# Mutations in a minibinder against glutaredoxin arsenate reductase

The target is glutaredoxin arsenate reductase from Bacillota.

Target sequence: MNKPKVAFICVHNSCRSQMAEALAKKFASDVFESYSAGTETKPQINQDAVRLIKAHYGIDMEATQHSKLLTDLPPIEIVIKMGCNVVCPYLPSRYTEDWGLDDPSGKSDAEFLAIIAQIEEKVKNLADRISNKALSI

Starting binder sequence: GEKAEMKKFFKKHPEDYKMFMDVYKGFAKKIKKGELDDPPLKNIAKSLGLSKHELKNPKILYKGMMRLYYRFYKRQYDRLELNQ

Predicted starting complex, target first:
Amino acid sequence: MNKPKVAFICVHNSCRSQMAEALAKKFASDVFESYSAGTETKPQINQDAVRLIKAHYGIDMEATQHSKLLTDLPPIEIVIKMGCNVVCPYLPSRYTEDWGLDDPSGKSDAEFLAIIAQIEEKVKNLADRISNKALSI
Amino acid sequence: GEKAEMKKFFKKHPEDYKMFMDVYKGFAKKIKKGELDDPPLKNIAKSLGLSKHELKNPKILYKGMMRLYYRFYKRQYDRLELNQ
Repeated sequence: MNKPKVAFICVHNSCRSQMAEALAKKFASDVFESYSAGTETKPQINQDAVRLIKAHYGIDMEATQHSKLLTDLPPIEIVIKMGCNVVCPYLPSRYTEDWGLDDPSGKSDAEFLAIIAQIEEKVKNLADRISNKALSI
Repeated sequence: GEKAEMKKFFKKHPEDYKMFMDVYKGFAKKIKKGELDDPPLKNIAKSLGLSKHELKNPKILYKGMMRLYYRFYKRQYDRLELNQ
């Protein structure tokens, strides 16, 4: 089977899901293909996210990513929701889980970095579960 | 035709229909408020090949979005079937 396609989903696709796509591309590209989308786009990625991901991971999200709609996605096997505090967009898939992340928008760098660290951990854990065939996909 | 197929599909898949309707209603509300320069609206209009004039007609938007979501979901379900 080809590498599965993973979509990271939130409403605006401007912060958490963009960071998840970026970190997944850095740490898990040999395991799964990474995408992100939402139901209501923004013209820019969250600028604190752009700054912090660049400073700590060397990734320029503005160069390679943008906010996009669900209908812009290729077919997806795995859906990862960023947090159900917001109305979670629905997309049928073989496997879905909700990472339940707090929204760091407008918060301190410390809060932002804590969310980024949780995303990195969850990306690596997801990659391990896919590599070990621990998901029914 | 395709209209009948779309109706049949969304009757079979009420969660997908709800998702489509929620997004459509959000766009229709923005159009009624005159927010035509909203980036998500501009993106969907471009995807549907709709002019600004056509976008102002919620019925045209509804039909175009329903077709877009139907085709998107059909591709998604086809992929899921192939990976069984």

All structures and binding changes described here are computed predictions, not measurements.

## 1. L80F

L80F makes a far poorer predicted binder than the starting design, which remains the running best. Leu80, in binder helix 5, rests against the target's Ser93 and Arg94, and its backbone hydrogen-bonds to Arg94. The mutant cannot be placed reliably on the target, so its contacts are unknown. A rigid aromatic ring may fit this loop less well than leucine does.

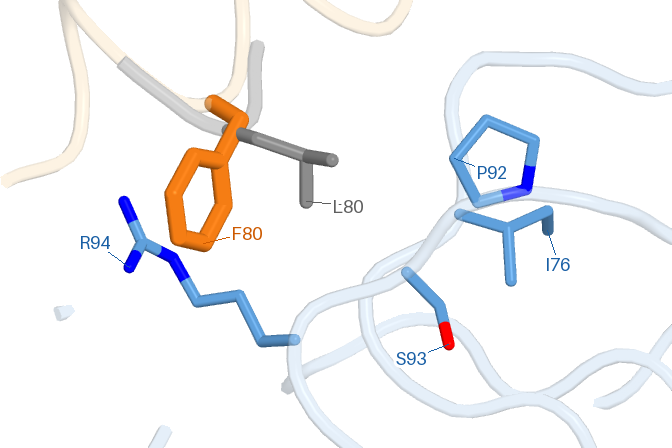
L80F overlaid on the earlier pose near target Ile76, Pro92, Ser93 and Arg94, with the old side chain gray, the new one orange and target residues blue. Here and below, any dashes link polar atoms that lie close in one sampled model; some don't hold up in repeat predictions, and the text doesn't count them.

## 2. D16E and N83V

With D16E and N83V, the modelled interaction gets much weaker, and both are dropped. Binder Asp16 only grazes target Tyr90 and Pro92, while binder Asn83 has no steady partner. The mutant's position on the target is uncertain, and these sparse contacts do not explain the loss.

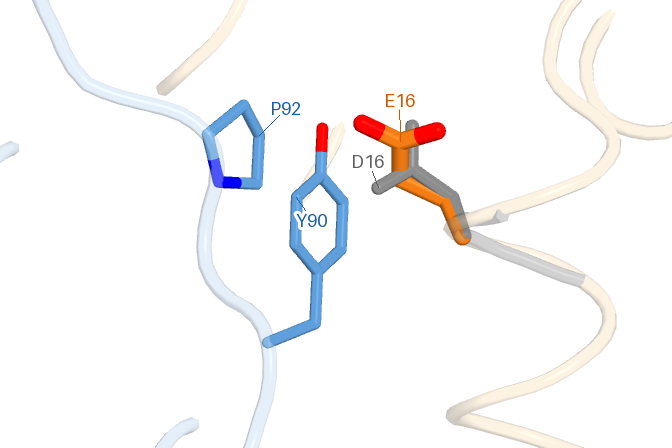
D16E overlaid on the earlier pose, beside target Tyr90 and Pro92.

## 3. Y73R and N83D

The mutant carrying Y73R and N83D comes out far behind in the prediction and is set aside. Binder Tyr73 lies against target Pro92, a common pairing of aromatic and proline rings. Replacing it with a flexible, charged arginine could be costly, but no dependable complex is predicted, and the new acid at binder position 83 may share the blame.

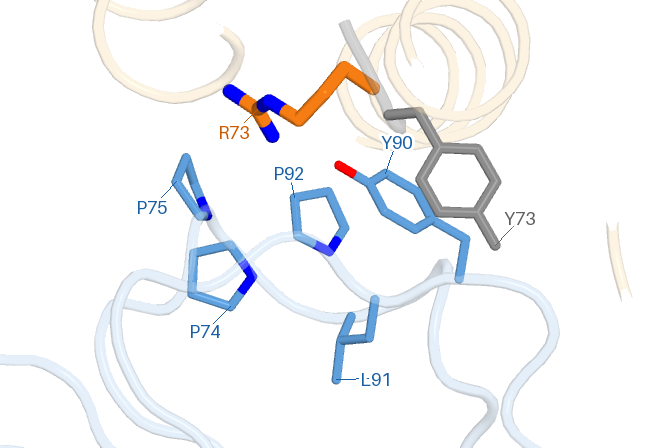
Y73R with target Pro74, Pro75, Tyr90, Leu91 and Pro92.

## 4. G26K

G26K leaves predicted binding about the same, so the running best stands. Gly26, in binder helix 2, makes no lasting contact, whereas the lysine forms a salt bridge with target Glu40. Binder Lys30 already pairs with that glutamate, which may leave little for another positive charge to add.

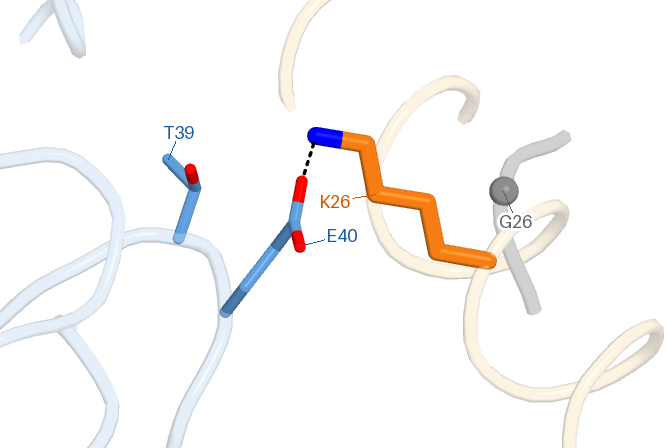
G26K beside target Thr39 and Glu40.

## 5. P40T

P40T makes a far better predicted binder, which becomes the running best. Pro40, in binder helix 3, sits against the target's loop residues Glu40 and Thr41. Threonine keeps the Glu40 contact and adds hydrogen bonding with Thr41 that involves the backbones of both chains. Binder Pro39 also gains a contact with target Lys42. Unlike proline, threonine offers a backbone NH and a hydroxyl, which probably suit this polar loop.

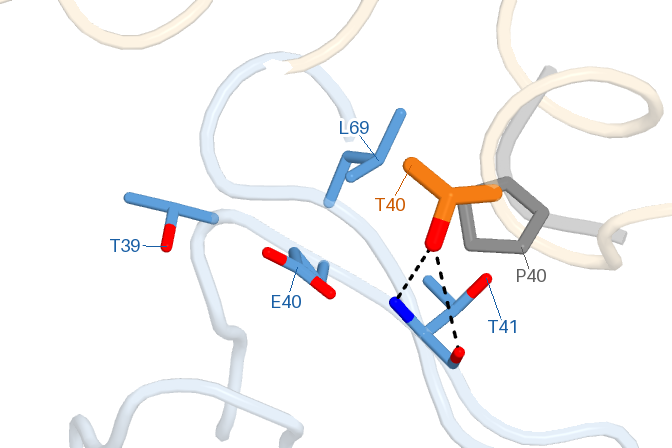
P40T with target Thr39, Glu40, Thr41 and Leu69.

## 6. N43K

N43K is expected to hurt binding greatly and is not kept. In the running best, binder Asn43 leans on target Leu69; the lysine only brushes target Lys42 and Ser67. Nearby, binder Pro39 loses target Lys42 and Pro43, and binder Thr40 no longer rests on target Glu40. The longer, charged side chain seems to disturb how helix 3 sits.

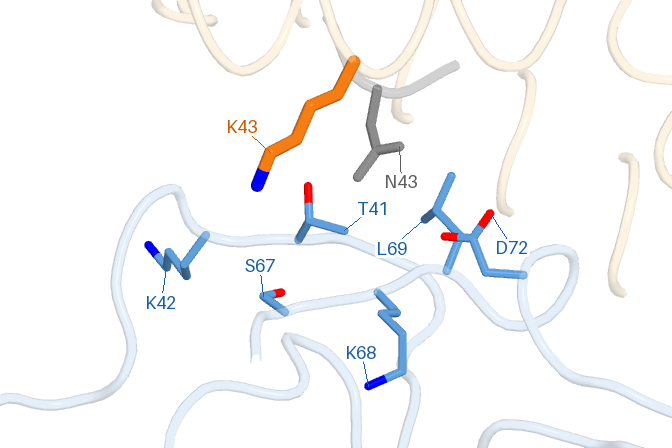
N43K among target Thr41, Lys42, Ser67, Lys68, Leu69 and Asp72.

## 7. F27M and T40K

Together, F27M and T40K make the modelled interaction much weaker, and neither is retained. Binder Phe27 lightly touches target Thr39 and Leu69, while methionine finds no steady contact. Binder Lys40 forms a salt bridge with target Glu40, reaches Leu69 and hydrogen-bonds to the Thr39 backbone, but gives up threonine's bonding to Thr41. Binder Val23 and Lys30 also lose target Thr39 and Glu40, respectively. The new contacts may displace more useful ones, though neither mutation is tested alone.

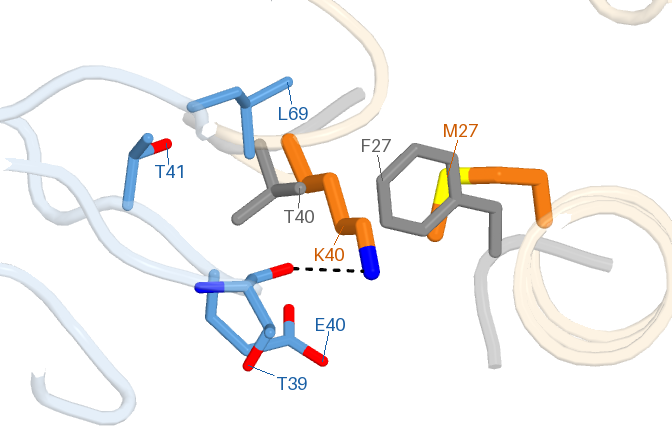
T40K and F27M with target Thr39, Glu40, Thr41 and Leu69.

## 8. L80E

L80E falls far behind the running best in the prediction, so leucine stays. Binder Leu80 here lies along target Pro92, Ser93 and Arg94. Glutamate might seem a natural partner for that arginine, yet the mutant has no reliable binding position. Taken with L80F, this suggests that the site needs both the nonpolar character and the shape of leucine.

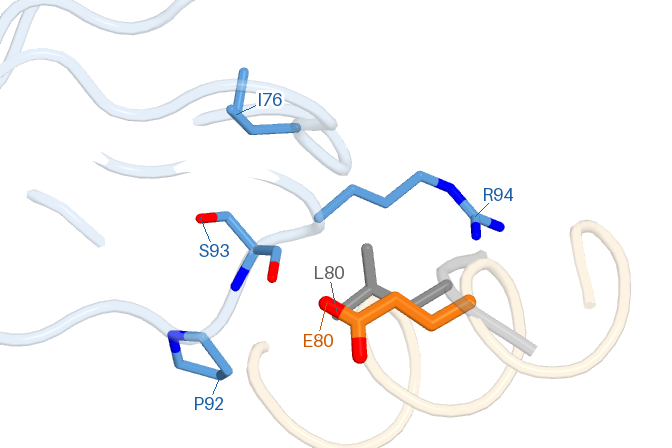
L80E overlaid on the earlier pose, near target Ile76, Pro92, Ser93 and Arg94.

## 9. D22Y and F27Q

The combination of D22Y and F27Q is expected to help, and both enter the running best. Binder Asp22 has no stable contact, but tyrosine reaches target Val87. At binder position 27, glutamine trades faint contacts with target Thr39 and Leu69 for a faint one with Glu40. That glutamate gains a hydrogen bond from binder Thr40, although it also lies near the like charge of binder Asp38. Covering the nonpolar valine is a plausible benefit, but the mutations' effects cannot be separated.

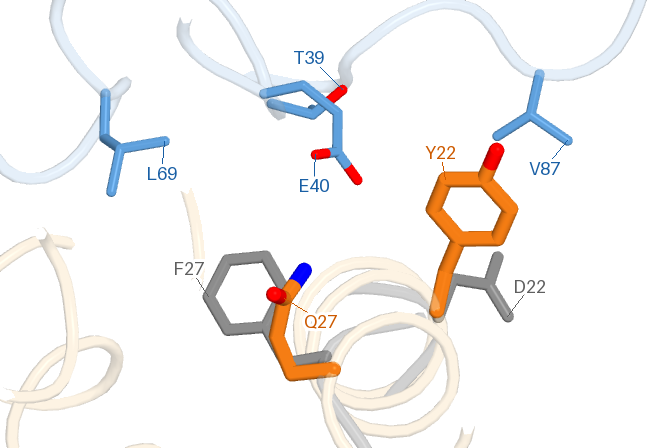
F27Q and D22Y with target Thr39, Glu40, Leu69 and Val87.

## 10. N43K

Made on the new running best, N43K again yields a much poorer predicted binder and is discarded. Binder Asn43 contacts target Leu69, whereas lysine holds on to nothing. Binder Pro39 loses target Pro43, and binder Thr40 loses its hydrogen bond to target Glu40. Binder Asp38 is no longer near that acid, but any relief from repulsion appears too small to compensate.

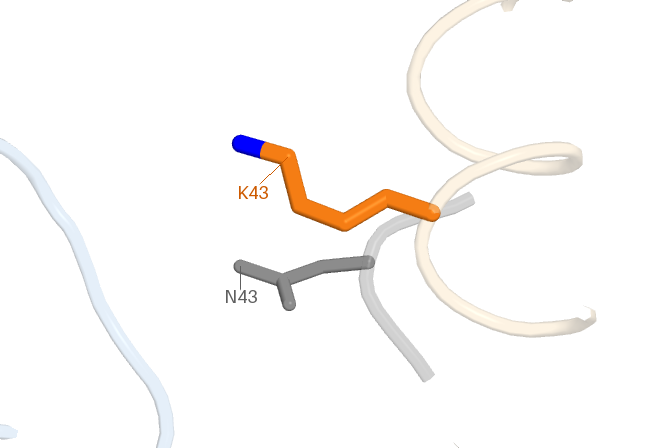
N43K with the old binder overlaid on the new pose and no target residue close enough to draw.

## 11. D16A and S47K

With D16A and S47K, the modelled interaction gets stronger, and this mutant becomes the running best. Binder Ser47 has no regular partner, while lysine forms a salt bridge with target Asp72. Binder Ala16 touches target Tyr90 less than aspartate does, but binder Tyr73 now lies against Tyr90 and hydrogen-bonds to its backbone, and binder Tyr77 also hydrogen-bonds to that residue. The gain could come from the charge pair, from alanine leaving room for the tyrosines, or from both.

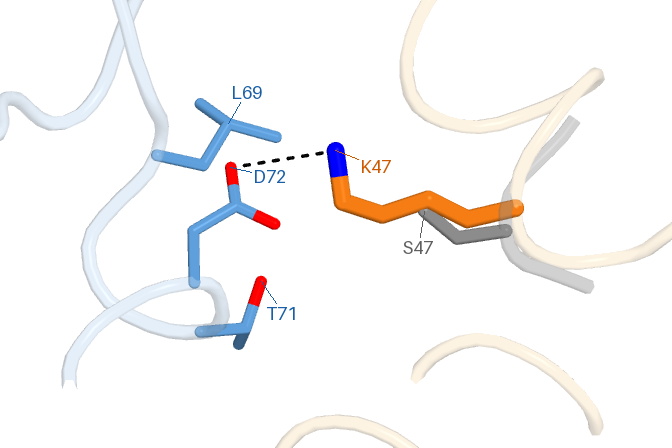
S47K beside target Leu69, Thr71 and Asp72.

## 12. Y69S

Y69S comes out about level in the prediction and is not adopted. Binder Tyr69 covers target Thr71, which the short serine scarcely reaches. Elsewhere, binder Ala16 gains target Tyr90, and binder Tyr22 gains target Thr39 and Glu40, while Glu40 loses its bonds to binder Lys30 and Thr40. Either the ring contributes little or these shifts offset its removal.

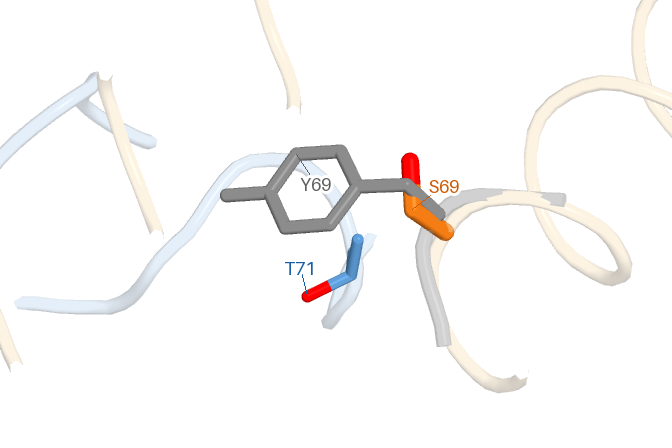
Y69S next to target Thr71.

## 13. T40I and Q76V

Pairing T40I with Q76V gives a far poorer predicted binder, leaving the running best unchanged. Binder Ile40 touches target Glu40, Thr41 and Leu69 but makes none of threonine's hydrogen bonds. Binder Gln76 fits against target Ile76, Leu91 and Pro92 and hydrogen-bonds to the backbones of Ile76 and Pro92; valine keeps only a nonpolar contact with Pro92. The salt bridge from binder Lys30 also disappears. Both mutations remove bonds to the target's backbone, a likely cause, though their shares are unknown.

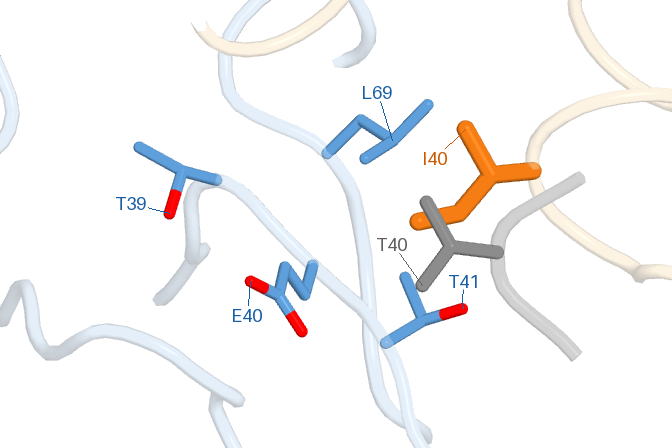
T40I with target Thr39, Glu40, Thr41 and Leu69.

## 14. E15K and P39Y

E15K with P39Y is expected to hurt considerably, and the pair is dropped. Binder Lys15 contacts target Tyr90 just as glutamate does. Binder Tyr39, however, loses proline's contact with target Pro43, and neighbouring binder Thr40 lets go of target Glu40. New contacts elsewhere, including a hydrogen bond from binder Arg75 to the backbone of target Leu73, do not make up the difference. Disruption of helix 3 is plausible, but the charge reversal may also matter.

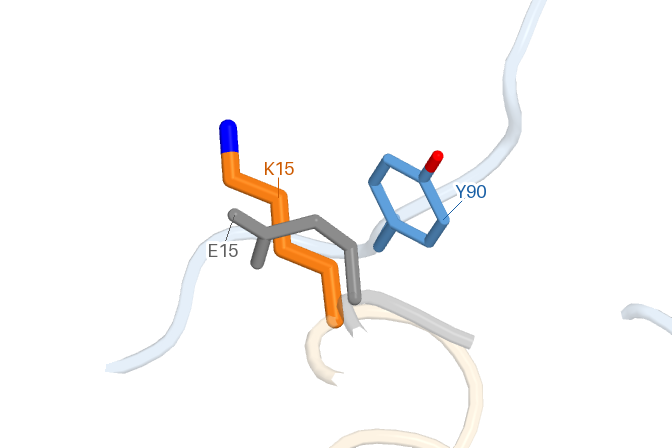
E15K next to target Tyr90.

## 15. R75K

Predicted binding is essentially unchanged by R75K, so arginine stays. Binder Arg75 only skims target Thr71, Leu73 and Pro75, and lysine skims Pro75 alone. The backbone of binder Arg79 gains a hydrogen bond to target Arg94 without evident benefit. A swap that preserves charge at the rim of the interface probably has little to disturb.

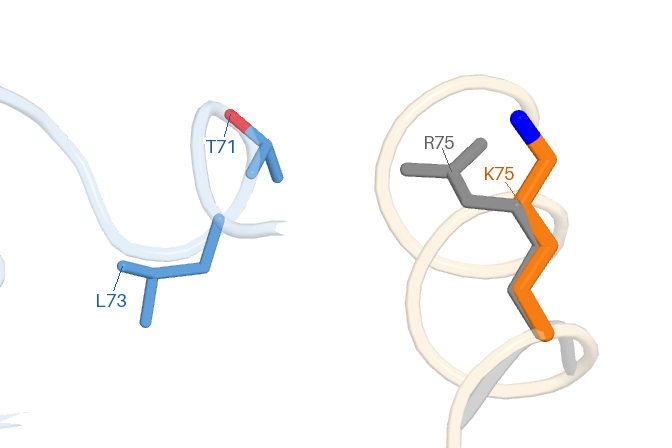
R75K near target Thr71 and Leu73.

## 16. M19F and N83L

M19F and N83L together leave the modelled interaction about as strong as before, and neither is carried forward. Binder Phe19 meets the same target residues as methionine: Thr39, Leu70, Pro89 and Tyr90. Binder Asn83 by now touches and hydrogen-bonds to target Arg94; leucine keeps the contact, bonds through its backbone and also reaches target Glu77. Each replacement seems to do a similar job, although opposing effects could cancel.

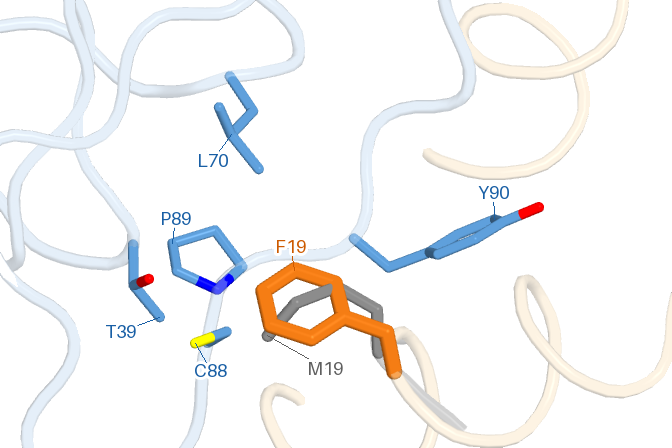
M19F among target Thr39, Leu70, Cys88, Pro89 and Tyr90.

## The final design and the target's preferences

The best design overall is mutant 11, which carries D16A, D22Y, F27Q, P40T and S47K and is a far better predicted binder than the start.

Final binder sequence: GEKAEMKKFFKKHPEAYKMFMYVYKGQAKKIKKGELDDPTLKNIAKKLGLSKHELKNPKILYKGMMRLYYRFYKRQYDRLELNQ

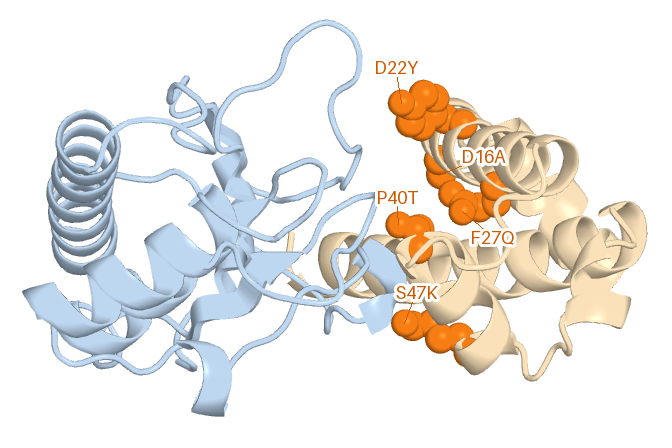
The final complex, with the target pale blue, the binder pale orange and side chains that differ from the start as orange spheres.

In binder helix 3, the predictions favor a small hydrogen-bonding residue at position 40, facing target Glu40 and Thr41. Threonine there is the only gain traced to a single mutation. They also favor keeping binder Pro39 and Asn43 and, on evidence from a paired change, placing Lys47 opposite target Asp72.

In helix 5, the favored design sets binder Phe72, Tyr73 and Tyr77 against the target's Tyr90 to Pro92 stretch, uses the amide of binder Gln76 to bond to target backbone, and keeps leucine at position 80. In helix 2, it has a sizeable nonpolar residue at position 19 and a tyrosine at 22 over target Val87, accompanied by a small Ala16 and a polar Gln27. Binder positions 26, 69 and 75 tolerate the replacements tried.

The predictions argue most directly against lysine at binder position 43 and phenylalanine or glutamate at 80. Paired mutations also cast doubt on lysine or isoleucine at 40, valine at 76, arginine at 73 and tyrosine at 39. An added salt bridge does not by itself promise stronger predicted binding, especially if hydrogen bonds to the target's backbone are given up for it.